The target is the Rieske (2Fe-2S) protein from Flavobacteriaceae.

Target sequence: MNFRFQLNLNLPEYNDLQFPGNSYATYNHGVRGVVIYNINNQQYAAFELSDPNHPPSSCSGMTVNGVIASCGCDDNEYNVITGELVDGEGEYTMQPYRVQRSGDLLEVFN

Starting nanobody sequence: QVQLVESGGGLVQPGGSLRLSCAASGSIDSFFAMGWYRQAPGKQRELVAHILNNGIKIYADSVKGRFTISRDNAKNTVYLQMNSLKPEDTAVYYCNEKQLLQSPPIGSGPNFHSSWGQGTQVTVSS

A model of the two together, with the target as the first chain:
């Protein structure tokens, strides 16, 4: 239950997260990665990139293009802002993570 | 409290068109997304289209190229233009509005409050 990591938004890799409407995916955290979306510089959406409707496997880590996460195993696609399935089949939405911003430090945790 | 009023449903032949409207009551400056979901008998409610307050539009693949979502900010109204309708599009269509909660718990991600309309029936049948 101790999932927690931080991003320094001043680093070039994370600079896009300074701007509302942008997303950033990292594959160094979570089960198969984490996508983060900047809503308004105060609130962020963050979701697990393991397809919630596919058993964890080498292809079930999703890739992100814009605001769409796509599963490599099937046709499932998700809205990374709300976590909702937008194409494909399944009962579950993406697993959310919590986000807290302090200055230019963004903390993601469960 | 926001109330959503849908209109524009009906019976249409395959290949036909309908335009759905969803008007939000009251003046709302803080809505995050508005859009359309649909539910056919025996199926789960599914997303059809969203439009975000920043103009981003998201469509289910099954309707891309045939349906167009748009909004009139002055009227707090969202439209769904449905062209080239198919029998598979038969469903009750629900307007949805998501508001971002202004005071989420410390350290939480975004919480959305959803408001739903009562639905309008679209039937595509020869």
């Amino acid at each position: 239950m101790n999932f927690r990591f931080q991003l320094n938004l001043n680093l070039p890799e994370y600079n896009d997260l300074q701007f509302p409407g942008n997303s950033y995916a990292t594959y160094n955290h979570g089960v198969r990665g984490v996508v983060i979306y900047n809503i308004n510089n105060q609130q962020y959406a963050a979701f697990e990139l393991s397809d919630p409707n596919h058993p964890p496997s080498s292809c079930s880590g999703m890739t992100v293009n814009g605001v769409i996460a796509s599963c490599g195993c099937d046709d499932n696609e998700y809205n990374v802002i709300t976590g909702e399935l937008v194409d494909g089949e399944g009962e579950y939405t993406m697993q959310p993570y919590r986000v807290q911003r302090s200055g230019d430090l963004l903390e993601v945790f469960n | 409290q926001v109330q959503l009023v849908e209109s524009g449903g009906g019976l249409v032949q395959p290949g036909g068109s309908l335009r759905l409207s969803c008007a939000a009551s009251g003046s709302i400056d803080s809505f995050f997304a508005m859009g359309w979901y649909r539910q056919a008998p025996g199926k789960q409610r599914e997303l059809v289209a969203h439009i975000l307050n920043n103009g981003i539009k998201i469509y289910a693949d099954s309707v891309k190229g045939r349906f167009t979502i748009s909004r009139d900010n002055a009227k707090n109204t969202v439209y769904l233009q449905m062209n080239s309708l198919k029998p598979e599009d038969t469903a009750v269509y629900y307007c949805n509005e998501k508001q971002l909660l202004q005071s989420p718990p410390i350290g939480s991600g975004p919480n959305f409050h959803s408001s739903w309309g009562q639905g309008t029936q679209v039937t595509v049948s020869s």

Every verdict on binding is a prediction drawn from a modeled interface, so structures and outcomes alike are computed rather than measured.

Step 1 combines p.Ala33Ile in CDR1 with p.Gly107Ala and p.Ser108Val in CDR3, and is predicted to be advantageous. Binder Ser108 only grazes the target, whereas Val108 rests against target Pro96 and Arg98, plausibly because a nonpolar side chain suits the proline ring and the arginine's aliphatic stem. Binder Ile33 and Ala107 make only marginal contact. Elsewhere, binder His50 gains a hydrogen bond to target Asn79, while binder Lys98 loses its salt bridge to target Glu84. No single change can take the credit, and all three are carried forward.

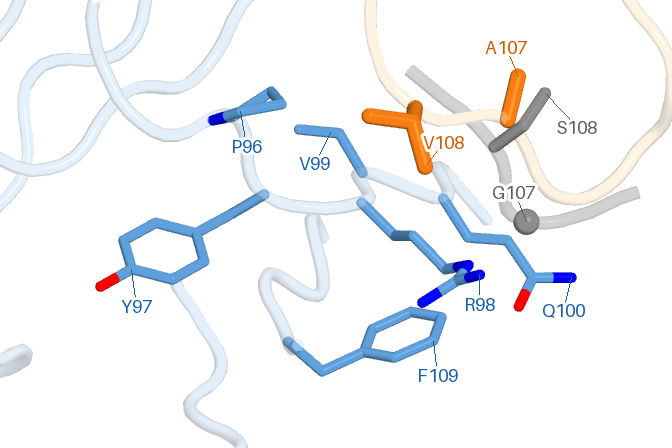
Changes p.Ser108Val and p.Gly107Ala near target Pro96, Arg98 and Val99, with old side chains gray, new ones orange and target residues blue. Each close-up shows one of several predicted models, with close polar atoms joined by dashes; some don't hold up in repeat predictions, and the text doesn't count them.

Step 2 introduces p.Asn54Lys and p.Leu101Trp, and predicted affinity decreases. In CDR2, Lys54 merely trades faint contacts with target Gly21 and Tyr37 for faint ones with Pro20 and Ile39. In CDR3, bulky Trp101 lacks the leucine's backbone hydrogen bond to target Gln43, and binder Asn111 loses its bond to the same residue, suggesting a less well seated loop.

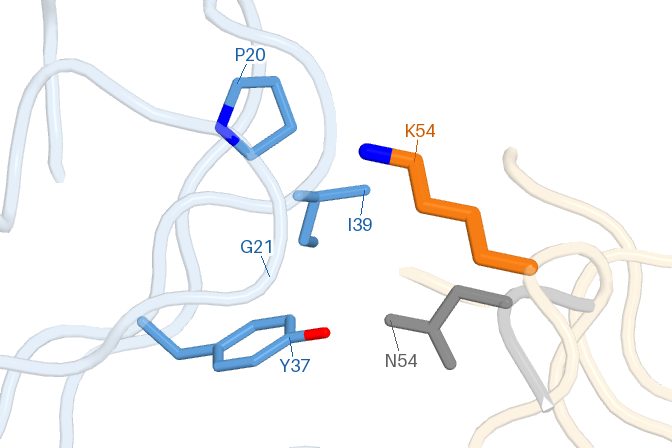
Change p.Asn54Lys beside target Pro20, Gly21, Tyr37 and Ile39.

Step 3, with p.Ile58Glu, p.Leu100Tyr and p.Pro105Asn, is predicted to be severely damaging. In the best design so far, binder Ile58 lies against target Val67, Asn79 and Val86, binder Leu100 meets target Ile39 and Gln43, and binder Pro105 has no lasting contact. The variant cannot be placed reliably, so a penalty for putting charge beside two valines is only a conjecture.

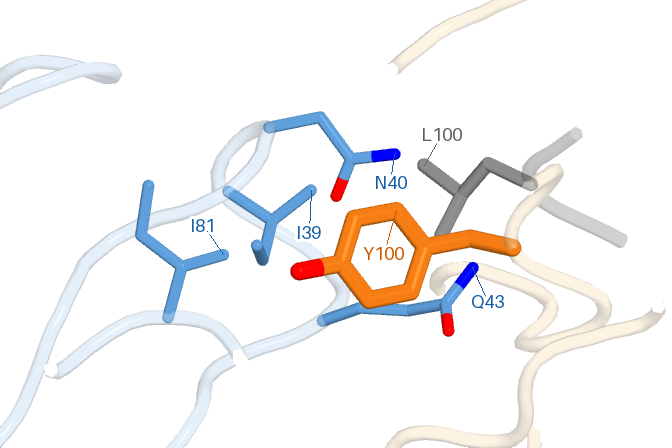
Change p.Leu100Tyr, overlaid on the earlier pose, near target Ile39, Gln43 and Ile81.

In step 4, p.Ile58His and p.Leu101Thr are expected to hurt. Binder His58 leans on target Ile68 in place of Val67, Asn79 and Val86, while binder Thr101 preserves the backbone bond to target Gln43. A polar ring may fit this largely aliphatic patch less well than isoleucine, although other contacts with target Gln43 also disappear.

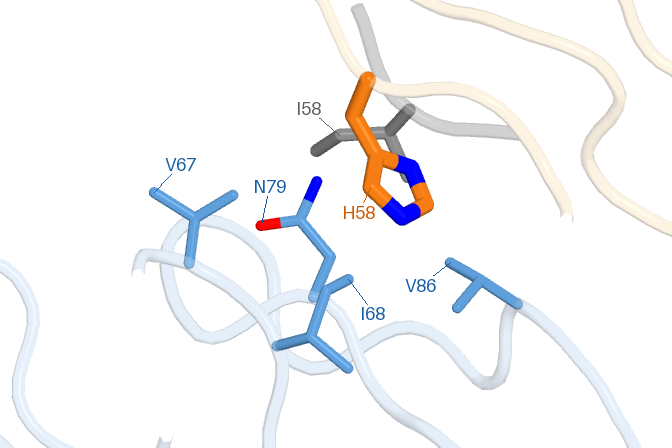
Change p.Ile58His among target Val67, Ile68, Asn79 and Val86.

Step 5 pairs p.Leu100Glu with p.Ser103His and underperforms in silico. Binder Glu100 still reaches target Ile39 and Gln43, but brings a carboxylate to a partly hydrophobic surface, probably at a cost in desolvation. Binder His103 gives up the serine's contact with target Gln43, and binder Ile58 loses target Asn79 and Val86.

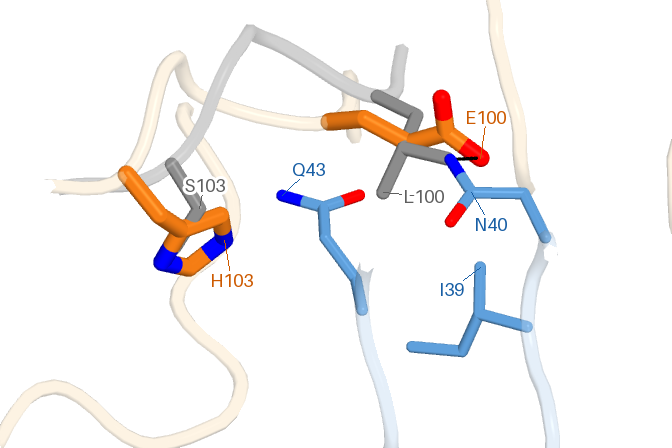
Changes p.Leu100Glu and p.Ser103His near target Ile39, Asn40 and Gln43.

With p.Ile58Gly and p.Pro110Thr in step 6, predicted affinity decreases sharply. Glycine removes the side chain covering target Val67 and Val86, and threonine replaces a rigid CDR3 ring that sits on target Ile39 and Ala45. Lost nonpolar contact and added flexibility are plausible causes, but there is no dependable pose in which to check them.

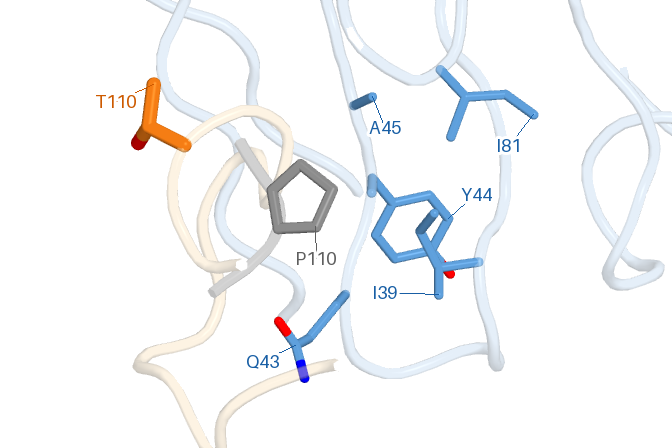
Change p.Pro110Thr, overlaid on the earlier pose, near target Ile39, Tyr44 and Ala45.

Step 7 pairs p.Leu52Val with p.Gly109Ile and outperforms the best design so far in silico. Binder Gly109 only skims target Tyr44 and Tyr97, whereas Ile109 lies against target Arg98, possibly covering more of its hydrocarbon stem. The shorter binder Val52 retains little of the leucine's contact with target Ile81. Binder Asn54 gains a hydrogen bond to target Tyr37, the salt bridge to target Glu84 returns, and binder Ile106 meets target Gln43 as binder Leu101 and Ser103 release it. Both changes are kept, with their separate contributions unknown.

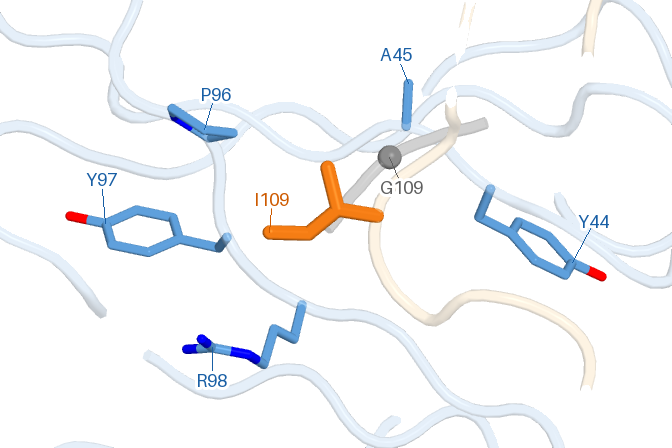
Change p.Gly109Ile beside target Tyr44, Pro96, Tyr97 and Arg98.

Step 8 makes p.Asn54Leu and the reversion p.Ile109Gly, which together are expected to hurt. Binder Leu54 exchanges the hydrogen bond to target Tyr37 for contact with Pro20. Binder Gly109 forms a backbone bond with target Tyr97 but no longer covers Arg98, and binder Val108 loses its backbone bond with target Val99. Taken with step 7, this suggests that isoleucine helps seat CDR3 along the target strand.

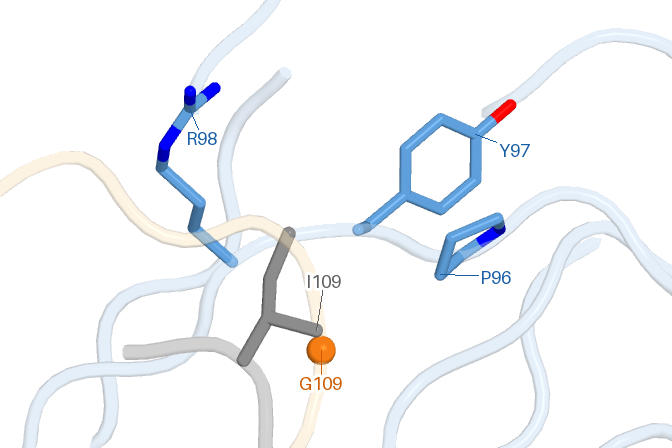
Change p.Ile109Gly beside target Pro96, Tyr97 and Arg98.

In step 9, p.Ile58Leu and p.Ile109Lys are predicted to be strongly damaging. Binder Leu58 keeps target Asn79 and Val86 but swaps Val67 for Ile68. Binder Lys109 contacts target Pro96 instead of Arg98, perhaps because the two positive charges repel. Binder Ile56 and Ile106 also lose their hold on target Val67 and Gln43, respectively.

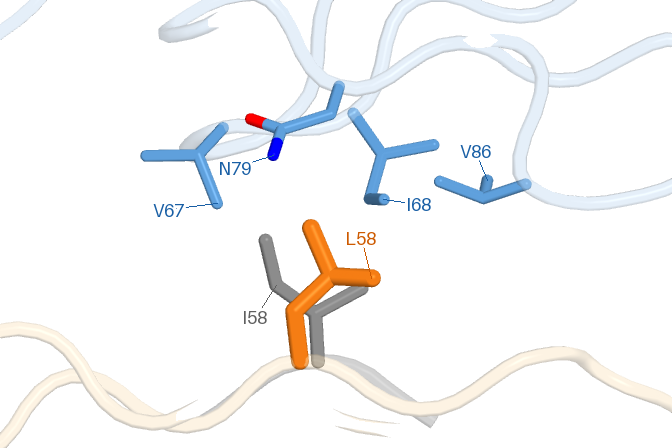
Change p.Ile58Leu among target Val67, Ile68, Asn79 and Val86.

Step 10 brings p.Leu100Ala and p.Val108Ile, and predicted affinity decreases greatly. Binder Ala100 appears too short to maintain the leucine's packing against target Gln43. Binder Ile108 retains the backbone bond with target Val99 but loses the valine's packing against Arg98 and Val99, so a larger nonpolar side chain need not make more contact.

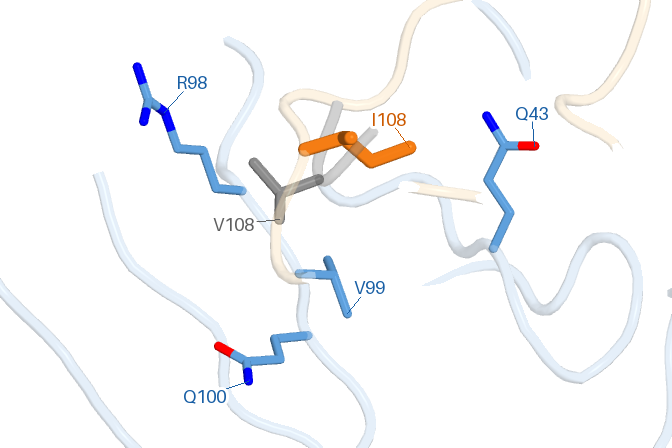
Change p.Val108Ile near target Arg98, Val99 and Gln100.

Step 11, comprising p.Phe31Met, p.Tyr59Met and p.Leu100Tyr, underperforms in silico. Binder position 31 has no stable contact before or after, and Met59 loses a glancing one with target Asp87. Binder Tyr100 reaches target Ile39 as well as Gln43. That gain may be outweighed by the loss of the salt bridge to target Glu84 and of the backbone bond from binder Asp61 to target Asp87.

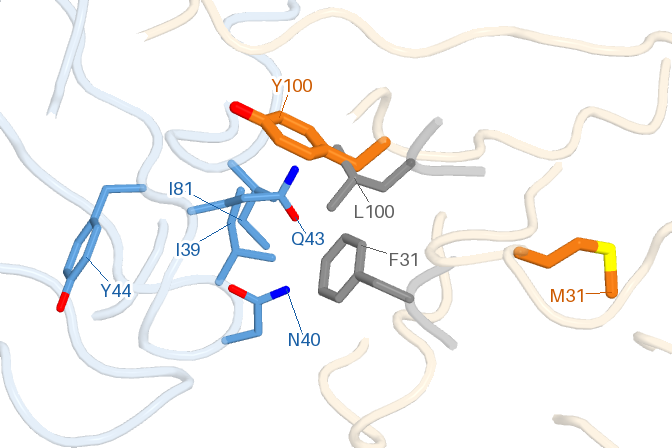
Changes p.Leu100Tyr and p.Phe31Met with target Ile39, Gln43 and Ile81.

In step 12, p.Phe31Tyr and p.Val108Arg are predicted to be tolerated, with essentially no net effect. Unlike the phenylalanine, binder Tyr31 hydrogen-bonds to target Tyr37 and touches Ile39. Binder Arg108 lies against target Arg98 and Phe109, giving up packing on Val99 but keeping the backbone bond to it, which needs no particular side chain. Gains and losses may cancel, and neither change is adopted.

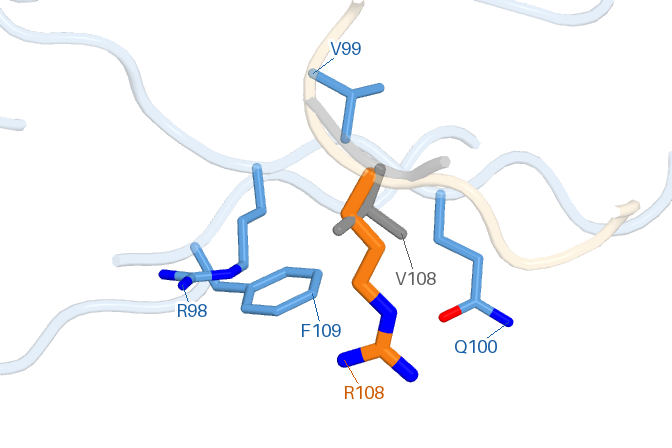
Change p.Val108Arg near target Arg98, Val99 and Phe109.

Step 13 introduces p.Lys98His and p.Gln102Tyr, and is expected to hurt. Binder Lys98 contacts target Thr82 and pairs with Glu84, which the shorter, mostly neutral histidine scarcely reaches. Binder Tyr102 loses the glutamine's hydrogen bond to target Gln43. Either polar loss could account for the result.

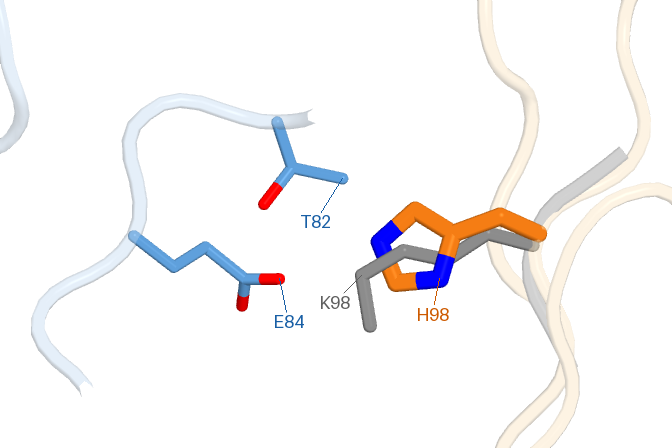
Change p.Lys98His beside target Thr82 and Glu84.

With p.Ile58Leu and p.Ala107Gly in step 14, predicted affinity decreases. Binder Leu58 picks up target Ile68 but loses Val86, again failing to span both valines. Binder Gly107 makes its backbone bond to target Arg98 instead of Gln43, and binder Val108 loses its bond with target Val99, consistent with a more flexible loop settling differently.

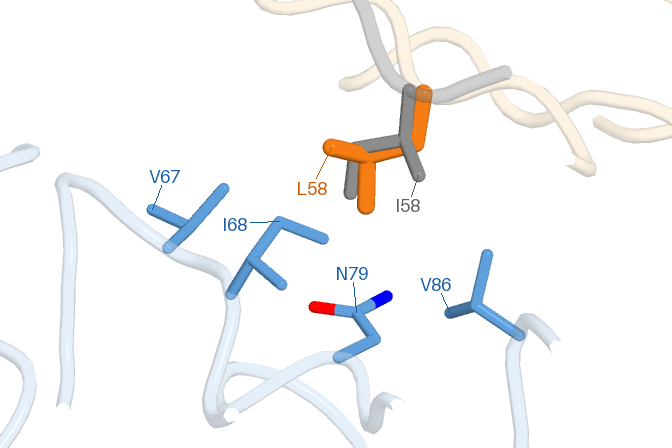
Change p.Ile58Leu with target Val67, Ile68, Asn79 and Val86.

Step 15 combines p.Phe31Ile and p.Tyr59His, and is predicted to be damaging. Neither residue at binder position 31 makes stable contact, and His59 loses only a light touch on target Asp87. As in step 11, replacing binder Tyr59 coincides with loss of the backbone bond from binder Asp61 to target Asp87. The contacts otherwise explain little.

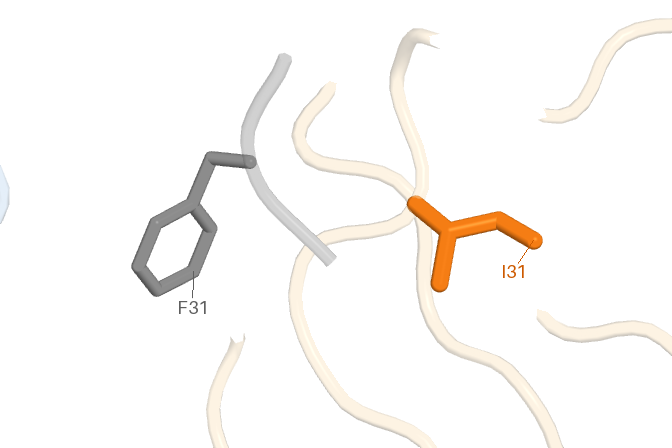
Change p.Phe31Ile, with the old binder overlaid on the new pose and no target residue close enough to draw.

In step 16, p.Leu100Asp and p.Pro110Leu underperform by a wide margin in silico. Short, charged Asp100 in the binder retains little contact with target Gln43. Binder Leu110 leaves the proline's site on target Ile39, Tyr44 and Ala45 for Pro96 and Arg98. The pose shifts and sheds contacts with target Val67, Val86 and Asp87, suggesting that the original pair helps orient the whole nanobody.

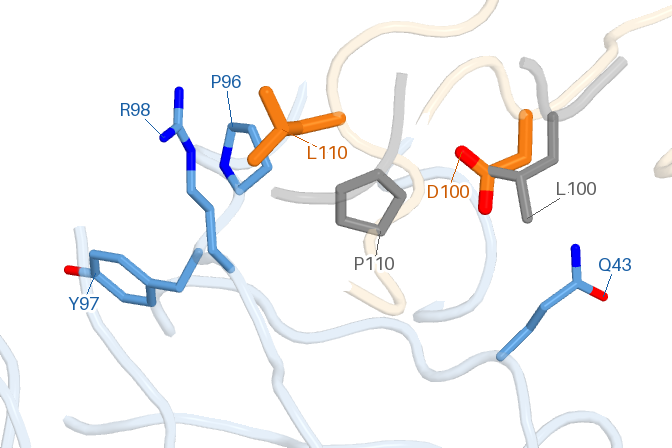
Changes p.Pro110Leu and p.Leu100Asp near target Gln43, Pro96 and Arg98, with the old binder overlaid on the new pose.

Step 17 makes p.Ser30Gly and p.Ile56Thr, and predicted affinity increases. Binder position 30 has no lasting contact in either form, Thr56 only brushes the target Val67 that isoleucine rests on, and binder Asn54 loses its hydrogen bond to target Tyr37. These contacts do not explain the gain. Both changes are kept.

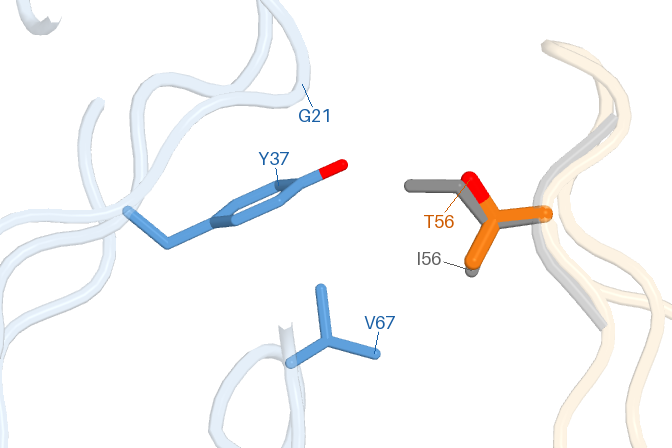
Change p.Ile56Thr near target Gly21, Tyr37 and Val67.

The best design overall comes from step 17 and far outperforms the starting nanobody in silico, with a confidently modeled interface. It carries p.Ser30Gly, p.Ala33Ile, p.Leu52Val, p.Ile56Thr, p.Gly107Ala, p.Ser108Val and p.Gly109Ile.

Final sequence: QVQLVESGGGLVQPGGSLRLSCAASGSIDGFFIMGWYRQAPGKQRELVAHIVNNGTKIYADSVKGRFTISRDNAKNTVYLQMNSLKPEDTAVYYCNEKQLLQSPPIAVIPNFHSSWGQGTQVTVSS

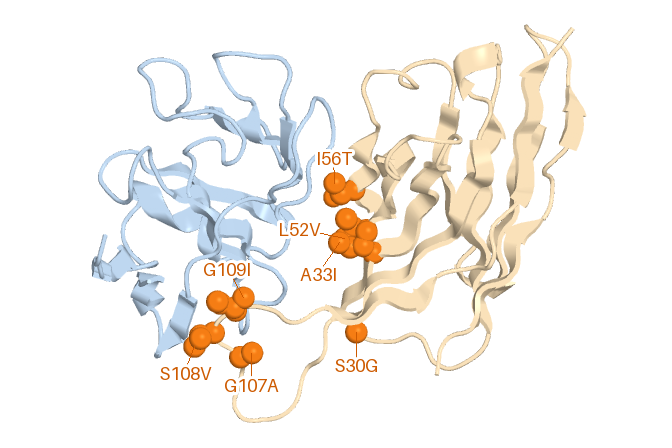
The final complex, with the target pale blue, the binder pale orange and side chains that differ from the start as orange spheres.

Because no change is tested alone, the preferences at individual positions are inferences. The predictions favor a nonpolar CDR3 segment laid along target Pro96 to Val99, with binder Ile109 covering target Pro96 and Arg98 and binder Val108 pairing backbones with target Val99. They favor proline at binder position 110, against target Ile39, Tyr44 and Ala45, and binder Leu100, Ile106 and Ala107 around target Gln43. At the second hydrophobic patch, formed by target Val67, Ile68 and Val86, they favor isoleucine at binder position 58, even over leucine. Binder Phe31 covers target Tyr37, Ile39 and Ile81 in the final model. Polar partners complete the interface: binder Lys98 and Tyr37 for target Glu84, and binder His50 for target Asn79.

On the binder, the predictions disfavor replacing Ile58, Leu100 or Pro110, removing the charge at position 98, placing lysine at 109, or returning 107 or 109 to glycine. Variants that replace Tyr59 or Leu101 also fare worse, despite little direct contact in the final model. Position 108 appears to accept arginine, at least alongside Tyr31. Overall, the models favor well-fitted aliphatic side chains and preserved backbone hydrogen bonds over extra bulk or acidic groups beside the target's hydrophobic patches.